Target, a bacterial pleckstrin homology domain-containing protein from Lactobacillales: MENKVEIQDGQLIVVPQGVTKLAAVKDEIIVPLDHVVGASIDTGILNDRKGLKMPGTAMPGYWAGSFHKDSEITFFNVKQSSTPIVIQLKDDKYSRLVLGTENPRNLVELINNAI

Starting design, a 78-residue minibinder: DKEPITEEEYEEYLEMLRFAVKLVYFYAKEEGYKKAVFDFELNGMKLEVEVSVDDYKEMLNYVLRRFKEFVERVNAAQ

Predicted starting complex, target first:
Amino acid sequence: MENKVEIQDGQLIVVPQGVTKLAAVKDEIIVPLDHVVGASIDTGILNDRKGLKMPGTAMPGYWAGSFHKDSEITFFNVKQSSTPIVIQLKDDKYSRLVLGTENPRNLVELINNAI
Amino acid sequence: DKEPITEEEYEEYLEMLRFAVKLVYFYAKEEGYKKAVFDFELNGMKLEVEVSVDDYKEMLNYVLRRFKEFVERVNAAQ
């Protein structure tokens, strides 16, 4: 799984897995929960090449980086084999996060119940 | 319809790119890839950058330099 996602102290915390080997700096995305509009599962988002700019990387079966469309920035960290969750945001530098996670349905419900 | 990339936007894109390089480096090392490919697209212009994943700092510096050059080219085409 590409990310661990938690809700703690009114914040949504996204921790990419594996990058902790660079122990001097903790790499994570922290978003105030009141910036979160909602979460959903979108199984087709990785197959839809319409309208996404790709200023990151597309290695075989892996999307990572920030993608720009219509003045909106989408963050990807997801494998093709994963069930992508989409977290919609407001008032943030990212308009949405597209993530692979453990137990995506349960996580979507957890997020939507907390906002 | 296309506007030049501002200094503030550029710095924000650099931050995002540094994060992306870190993610890609660890994925590539875990999966055994020796190279990675970064696709840049700004204002309708595209650049594909292939880079070795052998050394993290060398990979990062190369990708950032190629991105800086790309942004300069994008702004010059306005």
């Amino acid at each position: 799984m590409e990310n661990k996602v938690e809700i703690q102290d009114g914040q949504l915390i996204v921790v990419p897995q594996g990058v902790t080997k660079l122990a001097a700096v903790k790499d994570e995305i922290i978003v105030p929960l009141d910036h979160v509009v909602g979460a959903s599962i979108d199984t087709g988002i990785l197959n839809d090449r319409k309208g996404l700019k790709m200023p990151g990387t597309a290695m075989p079966g892996y999307w990572a980086g920030s993608f720009h469309k219509d003045s909106e920035i989408t963050f990807f960290n997801v494998k093709q084999s994963s069930t992508p969750i989409v977290i919609q945001l407001k008032d943030d530098k990212y308009s949405r996060l597209v993530l692979g996670t453990e137990n995506p349905r349960n996580l979507v419900e957890l997020i939507n119940n907390a906002i | 319809d296309k506007e030049p990339i501002t200094e503030e936007e550029y710095e924000e894109y650099l931050e995002m790119l540094r994060f992306a390089v870190k993610l890609v480096y660890f994925y590539a090392k875990e999966e055994g890839y020796k190279k990675a490919v970064f696709d840049f697209e700004l204002n309708g212009m595209k650049l594909e950058v292939e880079v070795s994943v052998d050394d993290y700092k060398e990979m990062l510096n190369y990708v950032l330099r190629r991105f800086k050059e790309f942004v300069e080219r994008v702004n010059a085409a306005q």

The site lay across the target's strands and neighboring loops. The binder's first helix covered target Pro16, Ile29, Ala64 and Phe75, while its first strand made backbone hydrogen bonds with target Gly56 and Thr57. All structures and binding changes here were computational predictions rather than observations. Each variant was built on, and compared with, the incumbent, the best design up to that point.

Leu23Val+Phe26Gln+Phe38His altered both helix and strand. Binder Leu23 had rested on target Pro16, Ala64, Phe75 and Asn77, binder Phe26 on target Val19 and Leu22, and binder Phe38 on target Gly56 and Thr57. Put simply, this binder was predicted to stick far less tightly. It had no reliable pose, perhaps because several hydrophobic contacts were weakened at once.

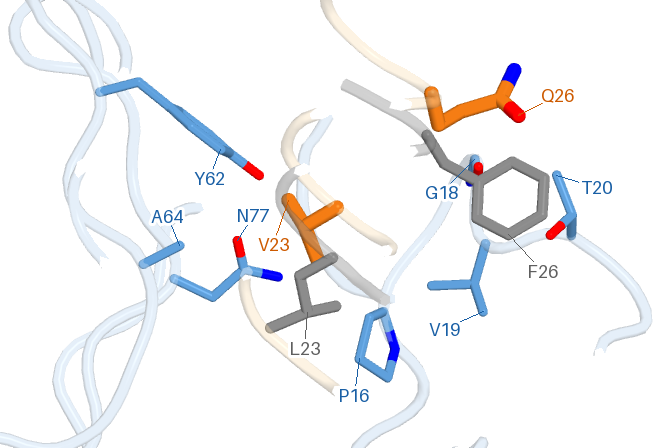
Leu23Val and Phe26Gln near target Pro16, Val19 and Ala64, with old side chains gray, new ones orange and target residues blue. Each close-up shows one of several predicted models, with close polar atoms joined by dashes; the text goes by what most predictions agree on, which may be fewer bonds.

Leu23His changed only the helix leucine lying over target Pro16, Ala64, Phe75 and Asn77. Versus the incumbent, it was predicted to be much the weaker binder. It could not be placed with confidence, suggesting that this largely nonpolar patch accommodated a polar ring poorly.

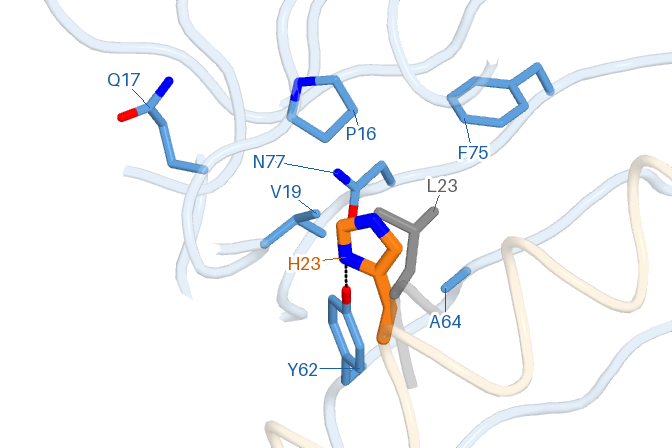
Leu23His among target Pro16, Ala64, Phe75 and Asn77.

Phe19Lys+Tyr33Asp replaced a helix residue touching target Pro16, Asp27, Ile29 and Phe75, and a loop residue touching target Met59. Carrying both, the binder formed a far weaker computed interaction than the incumbent. No dependable pose emerged. Either new charge may have been costly where an aromatic ring had covered nonpolar surface.

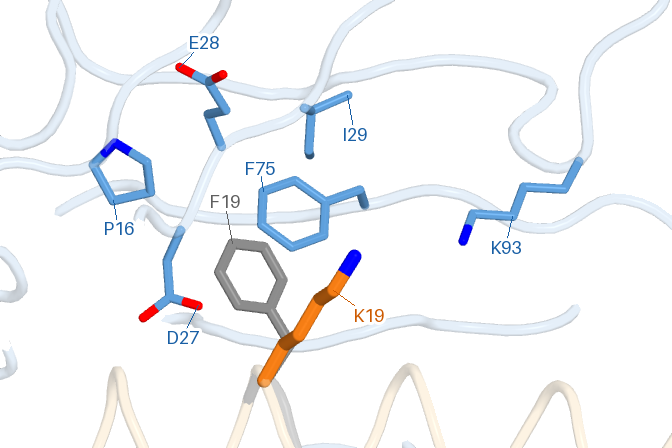
Phe19Lys, overlaid on the earlier pose, near target Pro16, Asp27, Ile29 and Phe75.

Lys22Phe+Tyr27Met+Ala28Trp fell within the first helix. Binder Lys22 had touched target Val19 and formed a salt bridge with target Asp27. Binder Tyr27 had met target Met59, Tyr62 and Lys79, and binder Ala28 the same methionine. When the trio was modeled, the complex was greatly destabilized and its geometry became uncertain. A lost charge pair, a lost ring and crowding by tryptophan were all plausible causes.

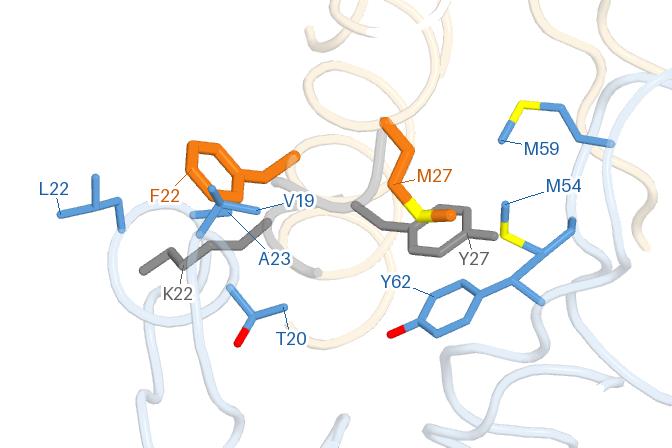
Lys22Phe and Tyr27Met with target Val19, Met59 and Tyr62.

Tyr13His+Met16Leu+Tyr27Trp again changed the tyrosine beside target Met59, Tyr62 and Lys79. Earlier in the helix, binder Tyr13 had contacted target His68, and binder Met16 had contacted target Ser66, Ile73 and Tyr94. The combination was predicted to impair binding severely. With no trustworthy pose, the loss could not be traced to particular contacts.

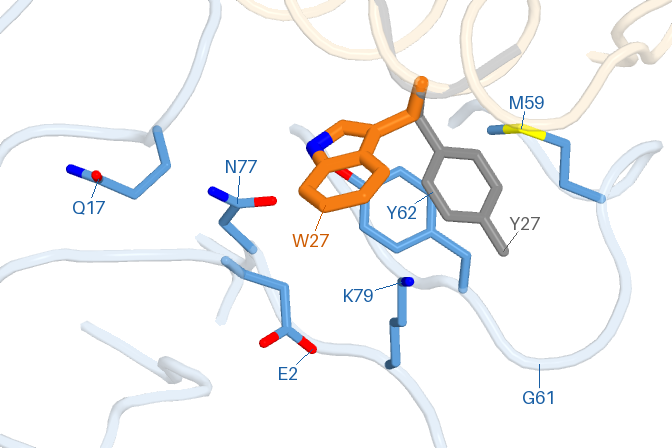
Tyr27Trp beside target Met59, Tyr62 and Lys79.

Ala36Tyr enlarged a first-strand residue that sat against target Met59. If it was introduced, binding was expected to weaken. The new contacts were uncertain, but there may have been too little room for a ring beside the target loop.

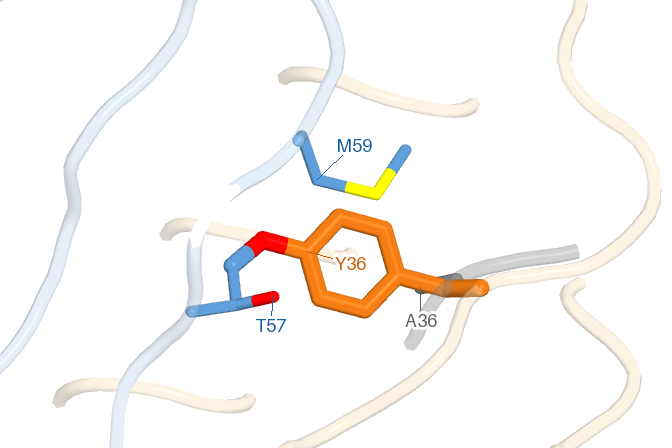
Ala36Tyr with target Thr57 and Met59.

Met16Asp put an acid in place of the helix methionine touching target Ser66, Ile73 and Tyr94. In short, it made the binder stick more tightly in the prediction. The aspartate kept contact with target Ser66, hydrogen-bonded to target His68 and formed a salt bridge with target Lys93. These polar neighbors apparently suited a carboxylate better than a hydrophobic chain. This variant became the incumbent.

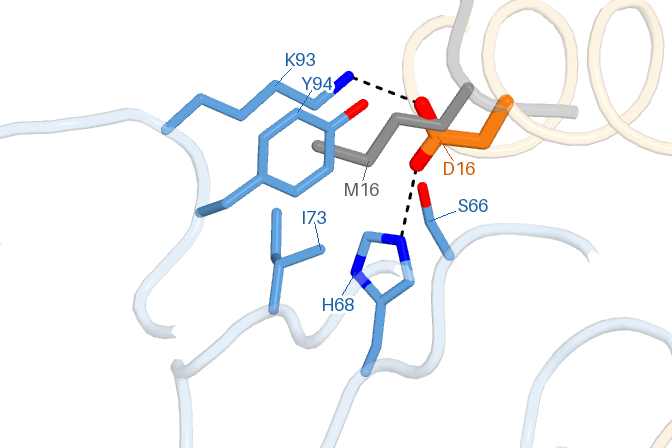
Met16Asp among target Ser66, His68 and Lys93.

Tyr27Val+Phe38Asp+Tyr56Ile exchanged three aromatic residues. The first had touched target Met59, Tyr62 and Lys79, the second target Thr57, and the third, on the binder's second helix, target Leu22. Against the incumbent, this was a far weaker predicted binder. No credible pose was found, possibly because so much aromatic packing was removed together.

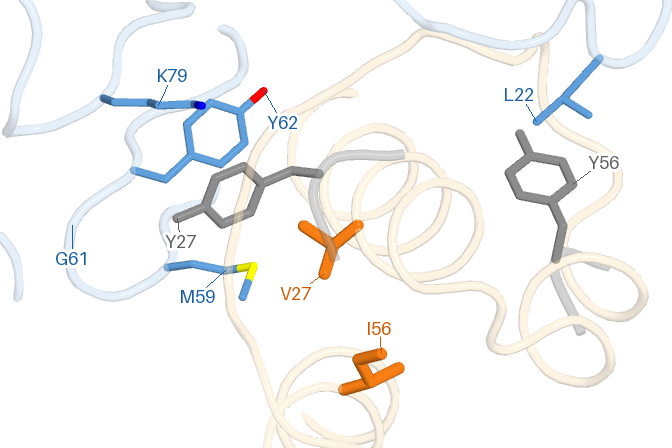
Tyr27Val and Tyr56Ile, overlaid on the earlier pose, near target Leu22, Met59 and Tyr62.

Phe40Val shrank a first-strand residue that only grazed target Met54 and Gly56. With it, the computed interaction roughly matched that of the incumbent, which was retained. The valine packed against target Met54, while binder Lys22 lost contact with target Leu22, so a small gain and a small loss may have canceled.

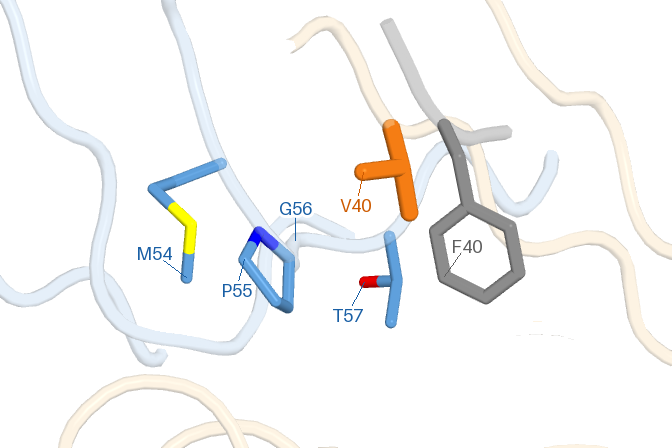
Phe40Val beside target Met54, Pro55 and Gly56.

Leu23Val+Glu41Arg changed the leucine over target Pro16, Ala64, Phe75 and Asn77, and a strand glutamate against target Lys53. When modeled, the pair strongly destabilized the complex and left no reliable pose. Valine may have been too short for the patch, and arginine may have repelled the lysine, but neither was tested alone.

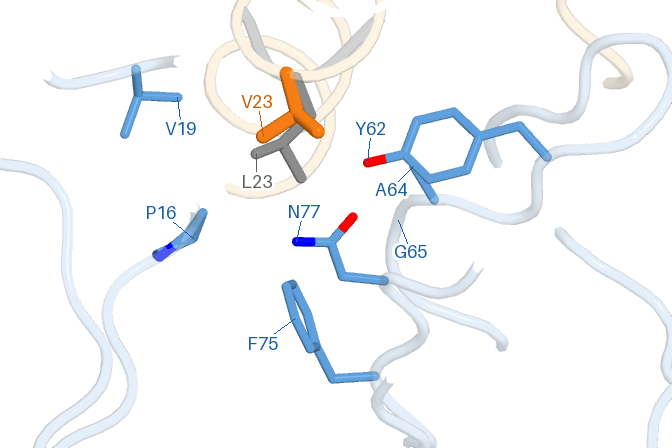
Leu23Val among target Pro16, Ala64, Phe75 and Asn77.

Phe19Glu replaced the helix ring lying on target Pro16, Asp27, Ile29 and Phe75. It was predicted to impair binding greatly. The binder's placement was unresolved. Since variants with either charge here had fared badly, the position likely needed hydrophobic packing.

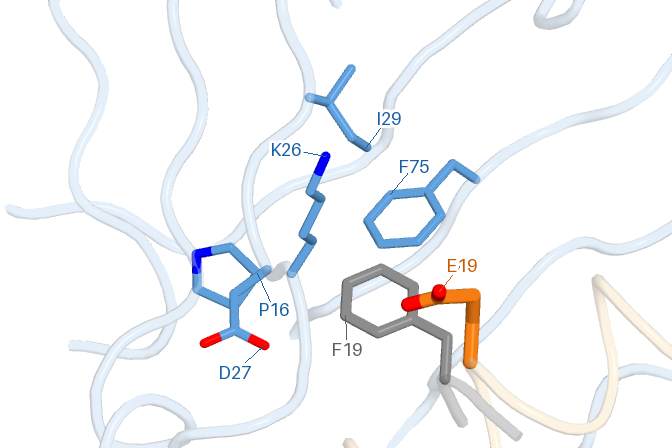
Phe19Glu near target Pro16, Asp27, Ile29 and Phe75.

Asp16Val+Lys46Arg exchanged the aspartate engaging target Ser66, His68 and Lys93, plus a second-strand lysine with no persistent target contact. If both went in, binding was expected to fall sharply. There was no dependable pose. Valine could not make the aspartate's polar bonds, but methionine had been tolerated without them, so valine's branched shape, unfavorable in helices, may also have mattered.

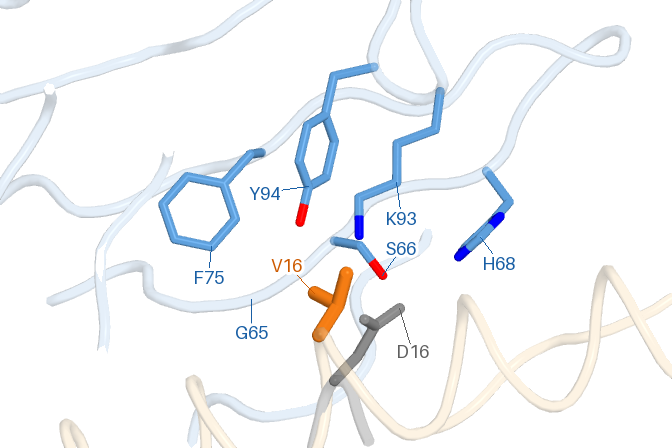
Asp16Val with target Ser66, His68 and Lys93.

Phe26Arg+Tyr27Phe+Glu30Asp reworked the first helix's far end. Binder Phe26 had touched target Gly18 and Val19, binder Tyr27 had touched target Met59, Tyr62 and Lys79, and binder Glu30 had lacked a steady partner. Put simply, the modeled binder held on more tightly, and it became the incumbent.

The arginine hydrogen-bonded to the backbone of target Pro16 and lay against target Gly18 and Thr20, while the phenylalanine kept the tyrosine's partners. The aspartate hydrogen-bonded to the backbone of target Val19 and Thr20 and to the threonine's side chain, and binder Lys29 gained contact with that threonine. Satisfying the loop's polar groups probably helped, although no substitution could be credited individually.

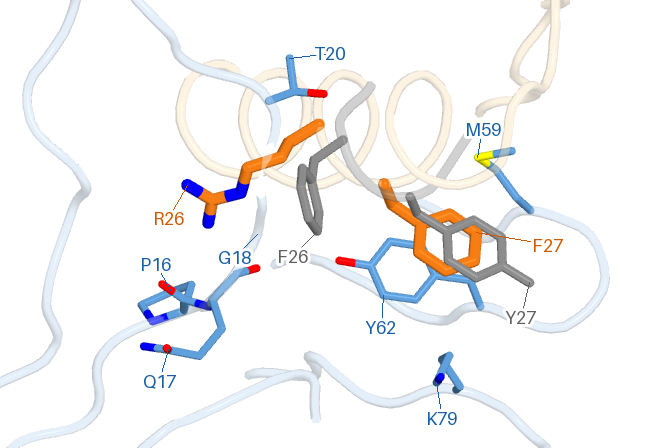
Phe26Arg and Tyr27Phe with target Pro16, Gly18, Thr20, Met59 and Tyr62.

Val24Leu+Ala36Glu+Phe38Leu changed a helix valine and a strand alanine, both touching target Met59, and the strand phenylalanine on target Thr57. Carrying these, the binder had a much weaker predicted interaction than the incumbent. Its pose was uncertain, leaving crowding around the methionine as only one possible explanation.

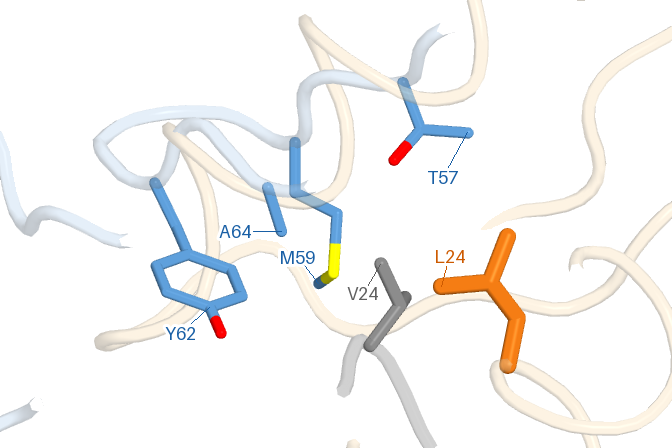
Val24Leu, overlaid on the earlier pose, near target Thr57, Met59 and Tyr62.

Lys2Pro+Ala20Leu altered a loop lysine with no lasting target contact and a helix alanine that just brushed target Thr57, Ala64 and Gly65. When the pair was modeled, the complex was stabilized, and both were carried forward. The leucine reached target Pro55, Gly56 and Ala64, whereas the proline made no steady contact, so filling space at binder position 20 was the likelier cause.

Nearby contacts shifted as well. Binder Glu12 gained a salt bridge with target Lys93, binder Tyr13 moved from target His68 to Met54, and binder Asp16 traded target Ser66 and His68 for Pro55.

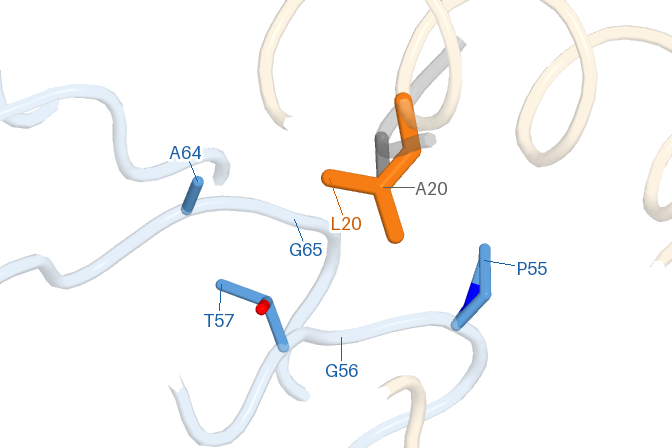
Ala20Leu among target Pro55, Gly56 and Ala64.

Leu20Asn swapped the leucine on target Pro55, Gly56 and Ala64 for a polar residue of similar size. It was predicted to impair binding severely. The asparagine instead touched target Gly65 and hydrogen-bonded to the backbone of target Ser66, and the shifts at binder Glu12, Tyr13 and Asp16 were reversed. The hydrogen bonds apparently could not replace nonpolar packing, which supported leucine's role in the preceding gain.

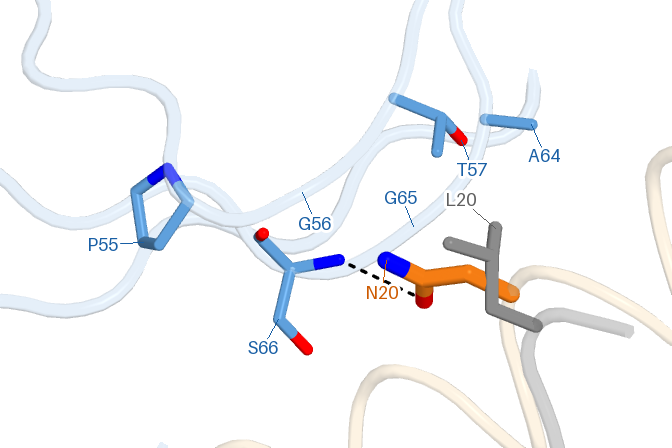
Leu20Asn with target Pro55, Ala64, Gly65 and Ser66.

Glu12Ser+Glu41Val replaced two acids. The helix glutamate had formed a salt bridge with target Lys93, while the strand glutamate had touched target Leu52 and paired backbones with target Lys53. With both substitutions introduced, binding was expected to weaken greatly. The serine had no steady partner and the valine scarcely reached target Lys53. Binder Phe19, Val24 and Tyr33 also lost target Pro16, Thr57 and Pro60, respectively, suggesting that the interface loosened well beyond the substituted sites.

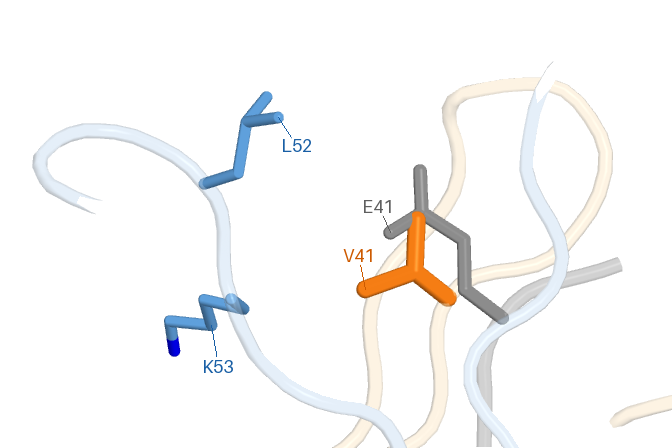
Glu41Val beside target Leu52 and Lys53.

Ala36Lys lengthened the strand alanine, by then only lightly touching target Met59. In plain terms, the binder was predicted to stick far less tightly. No reliable pose remained. Together with the tyrosine and glutamate variants, this suggested that the position had room only for a small side chain.

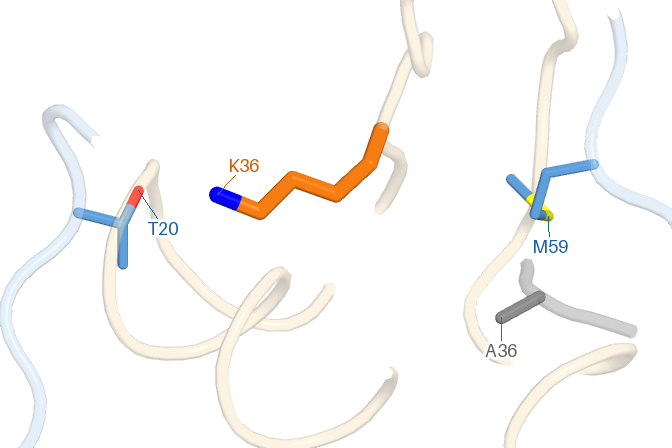
Ala36Lys, overlaid on the earlier pose, with target Thr20 and Met59.

Phe27Asn+Leu42Phe changed the helix ring against target Met59, Tyr62 and Lys79, and a strand leucine on target Met54. Versus the incumbent, it was computed to be a much weaker binder. The asparagine retained only target Tyr62, and the new phenylalanine lay on target Lys53. Binder Arg26 gained a hydrogen bond to the backbone of target Pro16, but binder Tyr33 and Asp39 lost packing on target Pro60 and Lys53, respectively. Reduced contact with both target methionines may have explained the drop.

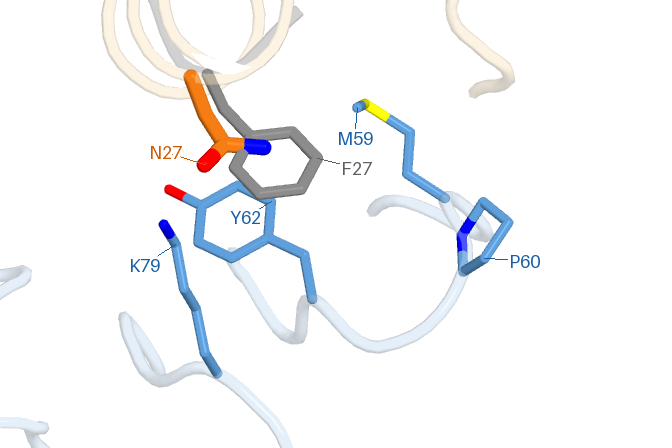
Phe27Asn near target Met59, Tyr62 and Lys79.

The best design overall carried Lys2Pro+Met16Asp+Ala20Leu+Phe26Arg+Tyr27Phe+Glu30Asp. It had a confidently modeled interface and was predicted to bind far better than the starting design.

Final sequence: DPEPITEEEYEEYLEDLRFLVKLVYRFAKDEGYKKAVFDFELNGMKLEVEVSVDDYKEMLNYVLRRFKEFVERVNAAQ

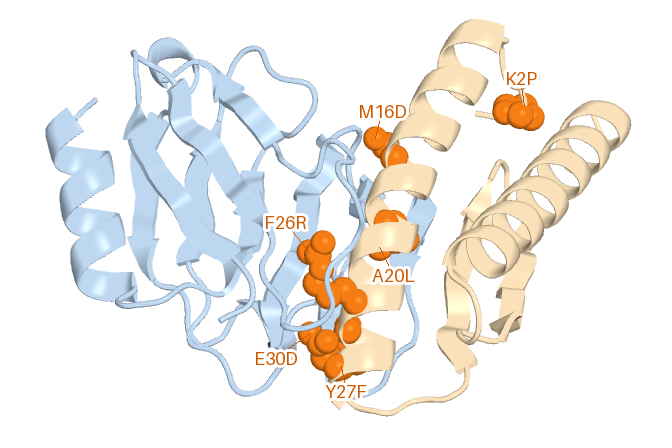
The whole final complex, with the target pale blue, the binder pale orange and side chains differing from the start as orange spheres.

The predictions favored a helix with a hydrophobic center: binder Phe19 and Leu23 over target Pro16 and Phe75, and binder Leu20 against target Pro55, Gly56 and Ala64. A single polar or charged replacement at any of these was very costly. Binder position 27 accepted phenylalanine or tyrosine beside target Met59 and Tyr62, although alternatives were tried only in combinations.

Around that center, the favored designs offered polar partners: acids at binder positions 12 and 16 for target Lys93, and binder Arg26 and Asp30, introduced together, for the target loop around Thr20. Binder Val37, Asp39 and Glu41 paired backbones with target Ala58, Gly56 and Lys53. The predictions argued for preserving that strand pairing, and against enlarging binder Ala36, stripping several aromatic contacts at once, or placing polar side chains in the hydrophobic center.